# Reshaping a nanobody against the phosphocarrier protein HPr

Our target is HPr from Bacillota: MEKVTVTVVNAVGLHARPASLLTKLVKGFECDIEVYKNGNDNKRHQPKSILSIMALGAVQGDKLTFEAKGKDEKEAIKAIEDFVRNGCGE

Our starting nanobody is: EVQLVESGGGLVQPGGSLTLSCAASGSTFSSLVVAWYRQAPGKKRELVAGIENPGYPFYADSVKGRFTISRDNAKNSVYLQMNSLRAEDTAVYYCAVLDILTGDELHWGQGTLVTVSS

Predicted complex (target, then binder):
């Protein structure tokens, strides 16, 4: 299992297009991926579903923790970290 | 230039049922993610349910087990079956779509009012 915590830096957060781009990115990996925000690991969302990501309600400044478990877990976590740190395609 | 037509809202007693419909035109329906949001007076608009294509439906915790979303690609329509309605479900319900291939933002319908009251 690999994990990373990153801060949302883009102004609009994970709504609409940033959510679509994140979902498209994570669907390219075989591992199981979950995300939660601001340490609330009781409310986990599935970034392979755009609707789950939009329901997460992440806004600028939120801290997101991604956990990946599977054969490509390290690659997935690195890609997600780079994506979010670079503004979620924004 | 997607056009959305919601219908099915109305007044219903607690414990009752309603079916909301959302028909889309002016875009390729198969590339649309369709979601229902609701906004109660004085509250923020919240995601209630949604459906991808292909994909499984999504439900907010507050409606899980009571609401069922379905998609009919032949009719370019999405349906929200709302059962066991409660007063807290009173809101304007909005159909919203995002084109997963080309979309930059959600496109919203006009809304349909659901009132759950004795």
């Amino acid at each position: 299992m690999e994990k990373v915590t990153v801060t949302v830096v883009n102004a609009v957060g994970l709504h609409a297009r940033p959510a679509s781009l994140l979902t498209k990115l994570v669907k390219g990996f075989e591992c199981d991926i979950e995300v939660y925000k601001n340490g609330n690991d009781n409310k986990r969302h599935q970034p392979k579903s755009i609707l789950s990501i939009m329901a997460l309600g992440a806004v600028q400044g939120d801290k997101l923790t991604f956990e990946a478990k599977g054969k490509d877990e390290k690659e997935a976590i690195k890609a997600i970290e780079d994506f979010v740190r670079n503004g979620c395609g924004e | 230039e997607v056009q959305l037509v919601e219908s099915g809202g109305g007044l219903v007693q607690p414990g009752g049922s309603l079916t909301l419909s959302c028909a889309a035109s002016g875009s390729t329906f198969s590339s649309l993610v369709v979601a229902w949001y609701r906004q109660a007076p004085g509250k923020k608009r919240e995601l209630v349910a949604g459906i991808e294509n292909p994909g499984y439906p999504f439900y907010a915790d507050s409606v899980k087990g009571r609401f069922t979303i379905s998609r009919d690609n032949a009719k370019n329509s999405v349906y929200l079956q709302m059962n066991s309605l409660r007063a807290e479900d009173t809101a304007v319900y909005y159909c919203a779509v995002l084109d997963i291939l080309t979309g930059d933002e959600l496109h919203w319908g006009q809304g349909t009012l659901v009132t759950v009251s004795s």

The site is mostly helical. On one side, HPr's Ile50, Leu51 and Ala55 form a hydrophobic patch, covered by the binder's Val33, Leu47 and Phe58. On the other, HPr's Ala16 and Arg17 meet the binder's CDR3 loop. Numbering runs sequentially along each chain.

Every structure and every verdict on binding here comes from computation, not measurement.

## p.Phe58Leu, p.Leu98Tyr, p.Gly103Phe

We begin with the binder's Phe58, in CDR2, which rests on HPr's Leu51, Ser52 and Ala55. In CDR3, Leu98 meets HPr's Ala16, while Gly103 grazes HPr's Arg17.

The predicted effect is neutral, so the start remains the current lead. Leu58 keeps the same partners, Tyr98 adds HPr's Ile50 and hydrogen-bonds to its Ser20, and Phe103 reaches its Leu21. Notice that extra contacts need not bring a gain.

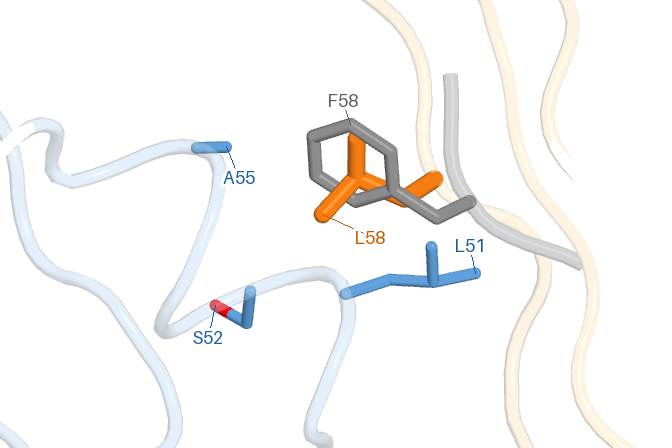
Here is p.Phe58Leu, old side chain gray and new orange, with HPr's Leu51, Ser52 and Ala55 in blue. In every panel, a dashed line is a polar contact in that particular model; the text follows the consensus of the predictions, so the two can differ.

## p.Glu52Tyr, p.Phe58Ile, p.Glu105Tyr

Now consider Glu52 in CDR2. It forms a salt bridge with HPr's Lys27, hydrogen-bonds to its Ser49 and Ile50 backbone, and lies against the patch alongside Phe58. CDR3's Glu105 brushes HPr's Ala16.

This variant is expected to hurt badly, and no reliable pose emerges. Losing the carboxylate's polar contacts may contribute.

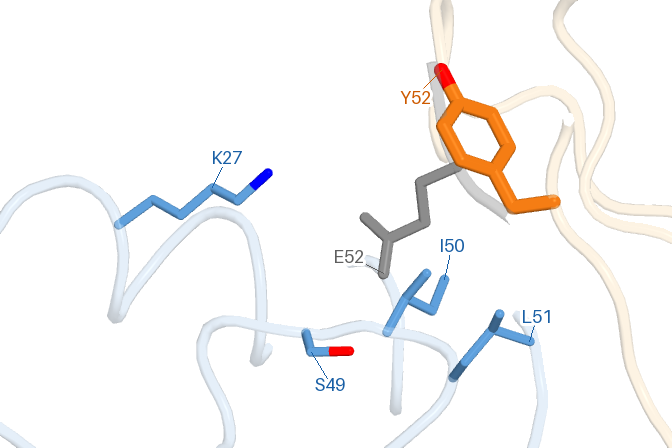
We see p.Glu52Tyr beside HPr's Lys27, Ser49, Ile50 and Leu51.

## p.Ile51Trp, p.Glu52Phe, p.Ile100Val

That same glutamate becomes phenylalanine. The binder's Ile51 and Ile100, which only skim HPr's Leu51 and Ser20 respectively, change with it.

The predicted effect is strongly negative. The placement is uncertain, but adjacent aromatic rings plausibly crowd CDR2 while removing its salt bridge.

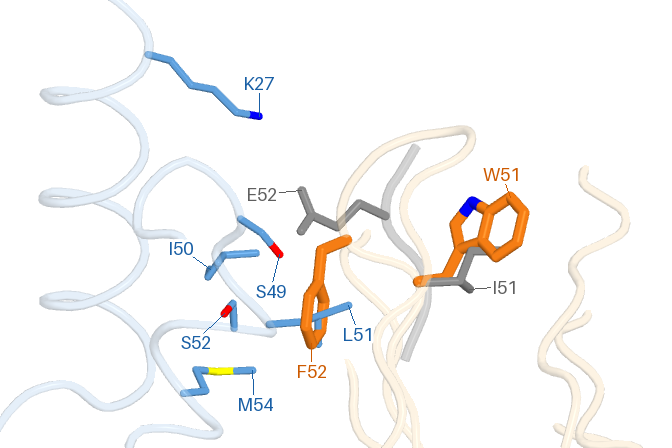
Overlaid on the earlier pose, p.Glu52Phe and p.Ile51Trp appear near HPr's Lys27, Ile50 and Leu51.

## p.Gly50Tyr, p.Leu106Val

CDR2's Gly50 sits just within reach of HPr's Leu51, and CDR3's Leu106 lightly touches HPr's Ala16.

We expect this pair to hurt. With no trustworthy pose, we can only suspect that glycine leaves room for the target's leucine, room that tyrosine would fill.

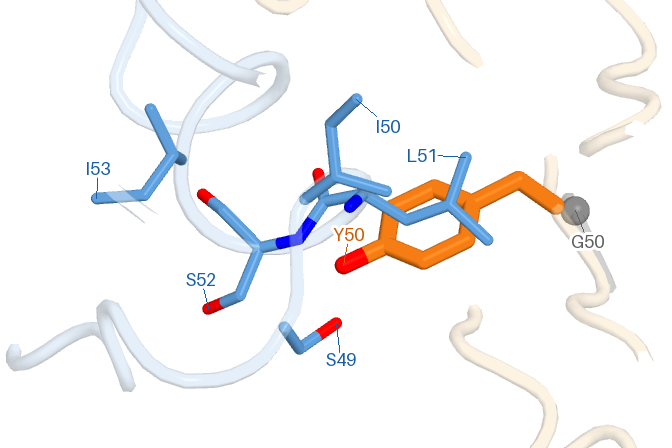
On the earlier pose, p.Gly50Tyr is shown with HPr's Ser49 through Ile53.

## p.Gly50Ala, p.Glu52Asp

Here the binder's Gly50, beside HPr's Leu51, gains a methyl group, while Glu52, the partner of HPr's Lys27, shortens by one carbon.

The predicted effect is negative, and the contacts are unresolved. Charge is conserved, so crowding or shorter reach could matter in this setting.

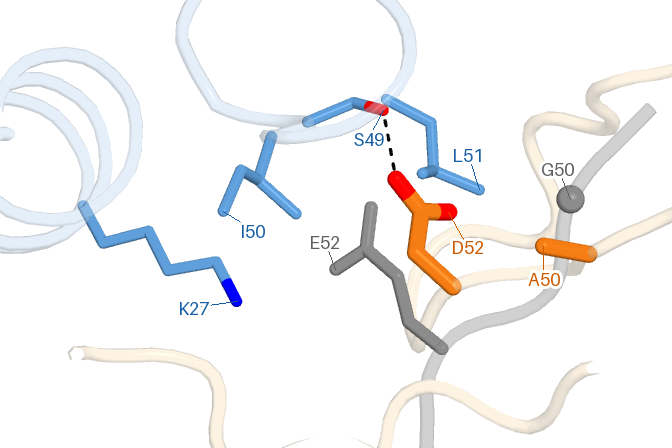
HPr's Lys27, Ser49, Ile50 and Leu51 accompany p.Glu52Asp and p.Gly50Ala.

## p.Val34Leu, p.Glu52Asp

The same shortening now joins a mutation at CDR1's Val34, which has no consistent contact with HPr.

Together they are expected to hurt, and the model cannot place the binder securely. Aspartate may fit this version of CDR2 poorly, or leucine may disturb the nanobody's own packing.

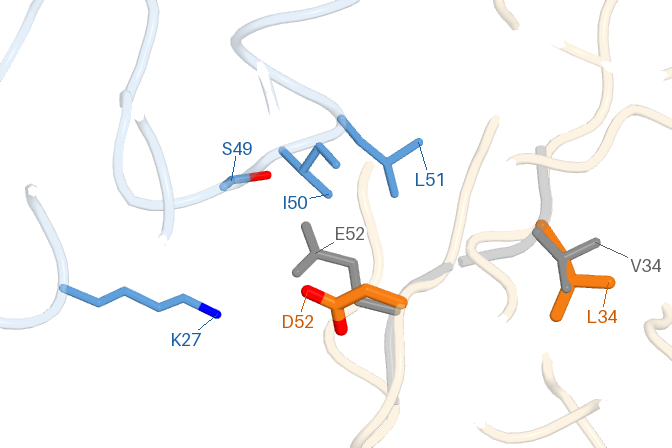
This view shows p.Glu52Asp and p.Val34Leu with HPr's Lys27 and Ser49 through Leu51.

## p.Val33Tyr, p.Glu52Val, p.Tyr56Leu

CDR1's Val33 nestles against HPr's Ile50 and Leu51. In CDR2, Glu52 makes its polar contacts, and Tyr56 grazes HPr's Ser49.

The prediction is a negative effect, without a dependable pose. Tyrosine may be too large for Val33's niche, and valine cannot reproduce a carboxylate's hydrogen bonds.

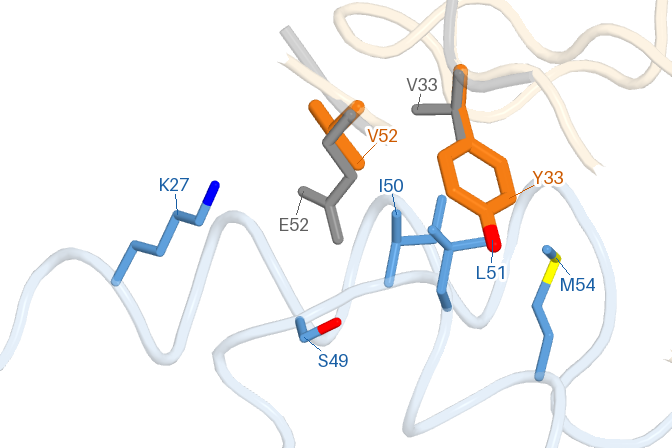
Superimposed on the earlier pose are p.Glu52Val and p.Val33Tyr, with HPr's Lys27, Ile50, Leu51 and Met54.

## p.Tyr56Phe, p.Asp104Lys

The binder's Tyr56, near HPr's Ser49, gives up its hydroxyl. CDR3's Asp104, salt-bridged to HPr's Arg17, becomes lysine.

These mutations are expected to hurt. The geometry is unsettled, but repulsion between lysine and arginine is a reasonable guess.

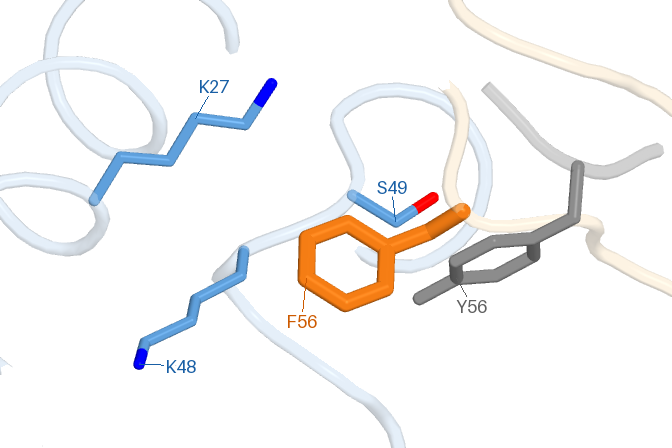
Here p.Tyr56Phe appears with HPr's Lys27, Lys48 and Ser49.

## p.Gly50Val, p.Leu98Tyr, p.Gly103Tyr

Three binder residues grow: Leu98, resting on HPr's Ala16, and Gly50 and Gly103, which brush its Leu51 and Arg17 respectively.

The predicted effect is negative, with no clear pose. Tyr98 appeared in a neutral variant earlier, so suspicion leans toward the glycine replacements.

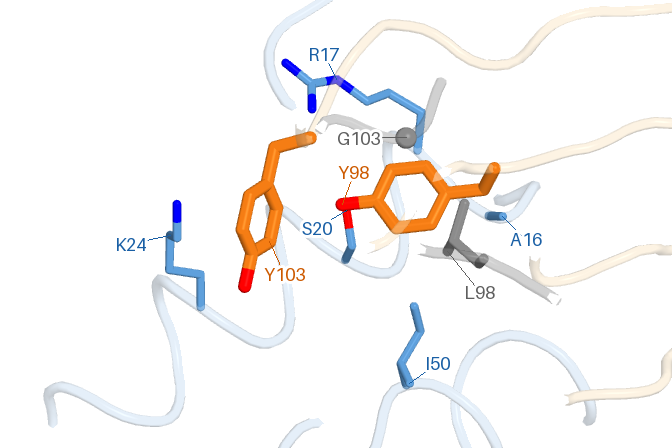
We see p.Leu98Tyr and p.Gly103Tyr with HPr's Ala16, Arg17, Ser20, Lys24 and Ile50.

## p.Phe58Tyr, p.Gly103Pro

The binder's Phe58, on HPr's Leu51, Ser52 and Ala55, gains a hydroxyl. Gly103, at the edge of HPr's Arg17, becomes proline.

This pair is expected to help, and it becomes the current lead. Tyr58 retains the ring's partners, while Pro103 settles against HPr's Ser20. Proline may steady CDR3 in a useful shape, although we cannot separate the two contributions.

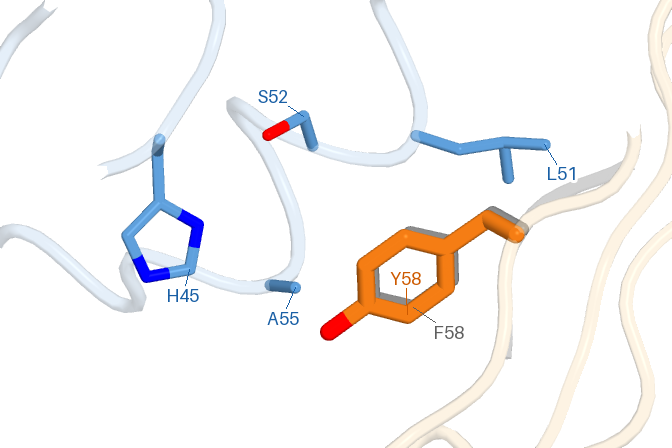
HPr's His45, Leu51, Ser52 and Ala55 frame p.Phe58Tyr.

## p.Tyr58His, p.Leu98Trp, p.Glu105Ser

In this lead, Tyr58 covers the patch, Leu98 contacts HPr's Ala16, and Glu105 skims HPr's His15 and Ala16.

A large negative effect is predicted, and the new contacts cannot be trusted. Histidine may be too polar for the patch, or tryptophan too bulky for its spot.

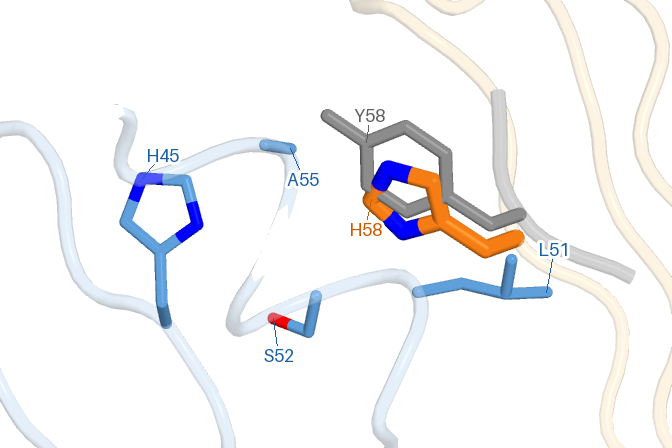
This is p.Tyr58His near HPr's His45, Leu51, Ser52 and Ala55.

## p.Glu52Asp, p.Tyr56Glu, p.Tyr58Phe

The current lead's Glu52 hydrogen-bonds to HPr's Ser49 and Ile50 backbone, though without the salt bridge. Its Tyr56 has no steady partner, and Tyr58 lies on the patch.

The predicted effect is positive, and we carry all three forward. Asp52 and Glu56 merely graze HPr's Leu51, Phe58 keeps the ring's contacts, and framework Leu47 gains HPr's Met54. The binder may sit a little differently. Aspartate featured in two earlier setbacks, so its effect seems to depend on its company.

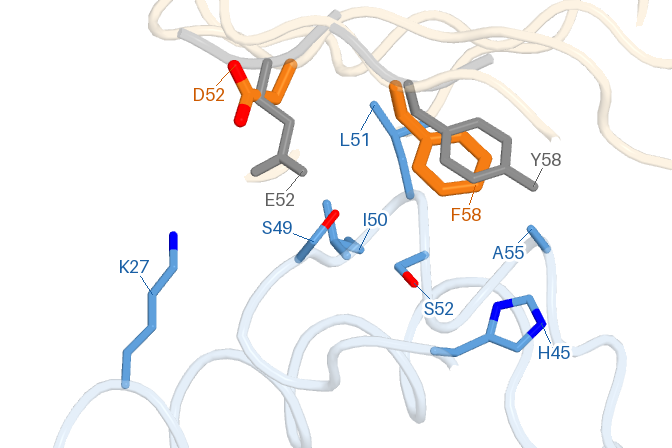
Here are p.Tyr58Phe and p.Glu52Asp with HPr residues including Lys27, Ser49, Leu51 and Ala55.

## p.Gly50Val, p.Pro103Leu

The binder's Gly50 still borders HPr's Leu51, while Pro103 now leans on HPr's Arg17 and Ser20.

We expect this variant to hurt severely. No convincing pose results; valine may crowd the patch, and leucine may loosen CDR3.

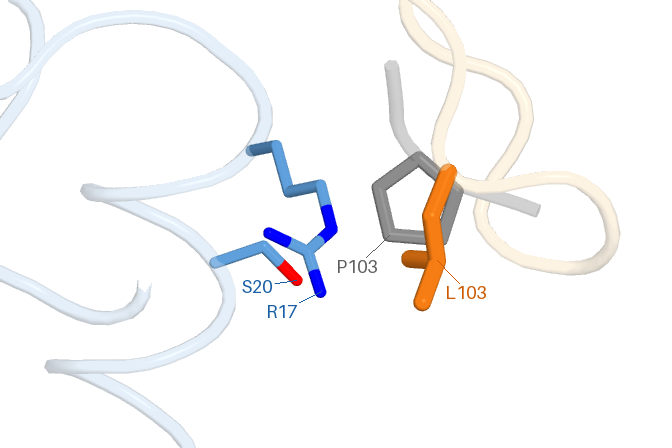
Laid onto the earlier pose, p.Pro103Leu appears beside HPr's Arg17 and Ser20.

## p.Pro54Glu, p.Pro57Ile, p.Phe58Tyr

Neither CDR2 proline touches HPr consistently, whereas Phe58 sits on the target's Leu51, Ser52 and Ala55.

The combination is expected to help, making it the current lead. Glu54 just reaches HPr's Lys27, Ile57 finds no regular partner, and Tyr58 keeps the same neighbours. These contacts explain little, though charge attraction or a changed loop shape could contribute.

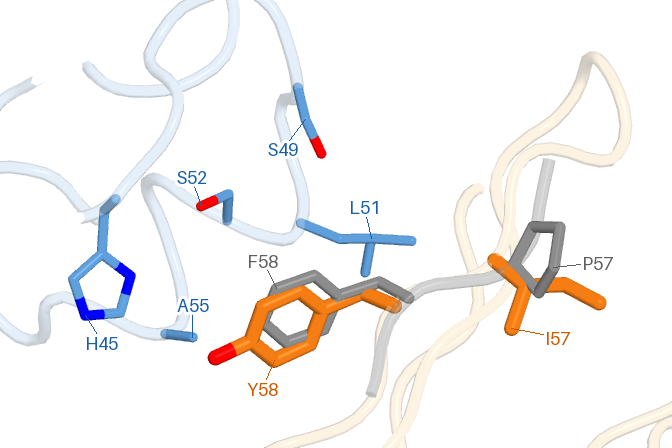
We see p.Phe58Tyr and p.Pro57Ile with HPr's His45, Ser49, Leu51, Ser52 and Ala55.

## p.Tyr58Phe, p.Leu98Phe, p.Asp104Pro

The binder's Tyr58 lies on the patch and Leu98 on HPr's Ala16. Asp104 now shares a backbone-to-backbone hydrogen bond with HPr's Arg17.

The predicted effect is sharply negative. Phe58 holds its contacts, Phe98 adds HPr's Ile50 and Met54, and Pro104 rests on HPr's Ala16 and Arg17. But the hydrogen bond disappears, perhaps because proline lacks an amide hydrogen, and the binder's Val33 loses HPr's Ile50. Those losses may outweigh the added packing.

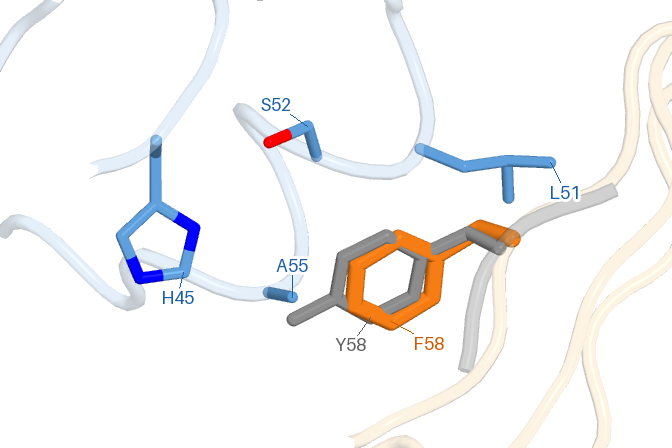
HPr's His45, Leu51, Ser52 and Ala55 are drawn around p.Tyr58Phe.

## p.Asp52Met, p.Pro103Tyr

The binder's Asp52 only brushes HPr's Ile50 and Leu51, while Pro103 fits against HPr's Arg17 and Ser20.

This pair is expected to hurt greatly. Met52 packs against both hydrophobic residues, and Glu56 engages HPr's Ser49 and Leu51. However, Tyr103 has no stable contact, and the binder's Val33 and Leu106 lose HPr's Ile50 and Met54 respectively. Gains in CDR2 apparently cannot offset losses in the other loops.

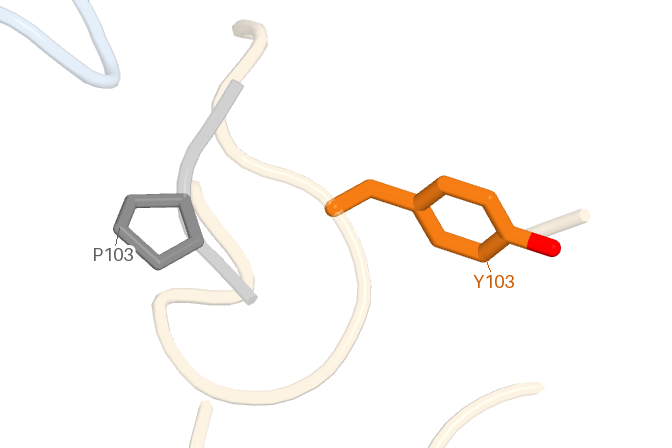
This view shows p.Pro103Tyr, with the old binder laid onto the new pose and no HPr residue close enough to draw.

## What HPr wants from a binder

The best design carries p.Glu52Asp, p.Pro54Glu, p.Tyr56Glu, p.Pro57Ile, p.Phe58Tyr and p.Gly103Pro. Relative to the start, their predicted effect is strongly positive, and the interface is modelled with confidence.

Its sequence is: EVQLVESGGGLVQPGGSLTLSCAASGSTFSSLVVAWYRQAPGKKRELVAGIDNEGEIYYADSVKGRFTISRDNAKNSVYLQMNSLRAEDTAVYYCAVLDILTPDELHWGQGTLVTVSS

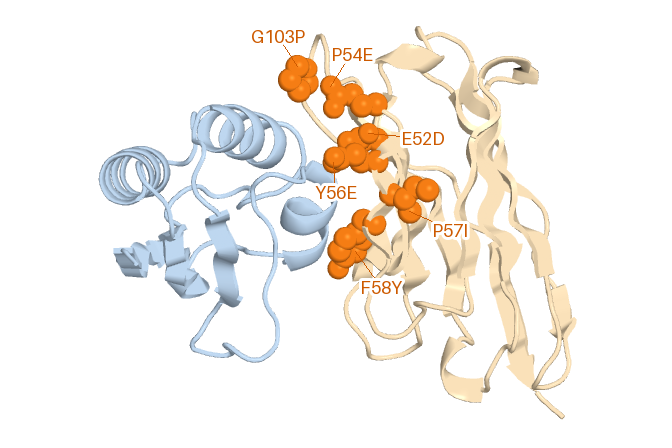
The whole complex shows HPr in pale blue and the binder in pale orange, with side chains that differ from the start as orange spheres.

Our mutations always travel in groups, so lessons about single positions are inferences. The predictions favor hydrophobic cover for HPr's Ile50, Leu51, Met54 and Ala55, supplied by the binder's compact Val33, Leu47 and Leu106, and by tyrosine or phenylalanine at position 58. In CDR3, they favor Leu98 against HPr's Ala16, Pro103 against its Arg17 and Ser20, and Asp104 hydrogen-bonding to that arginine through the backbone.

They also favor an acidic residue at binder position 52, its best length depending on context, and glycine at 50. They argue against aromatic or hydrophobic side chains at 52, lysine or proline at 104, and trading Pro103 for something bulkier. On this surface, extra packing appears to be worth less than keeping both sides of the site engaged.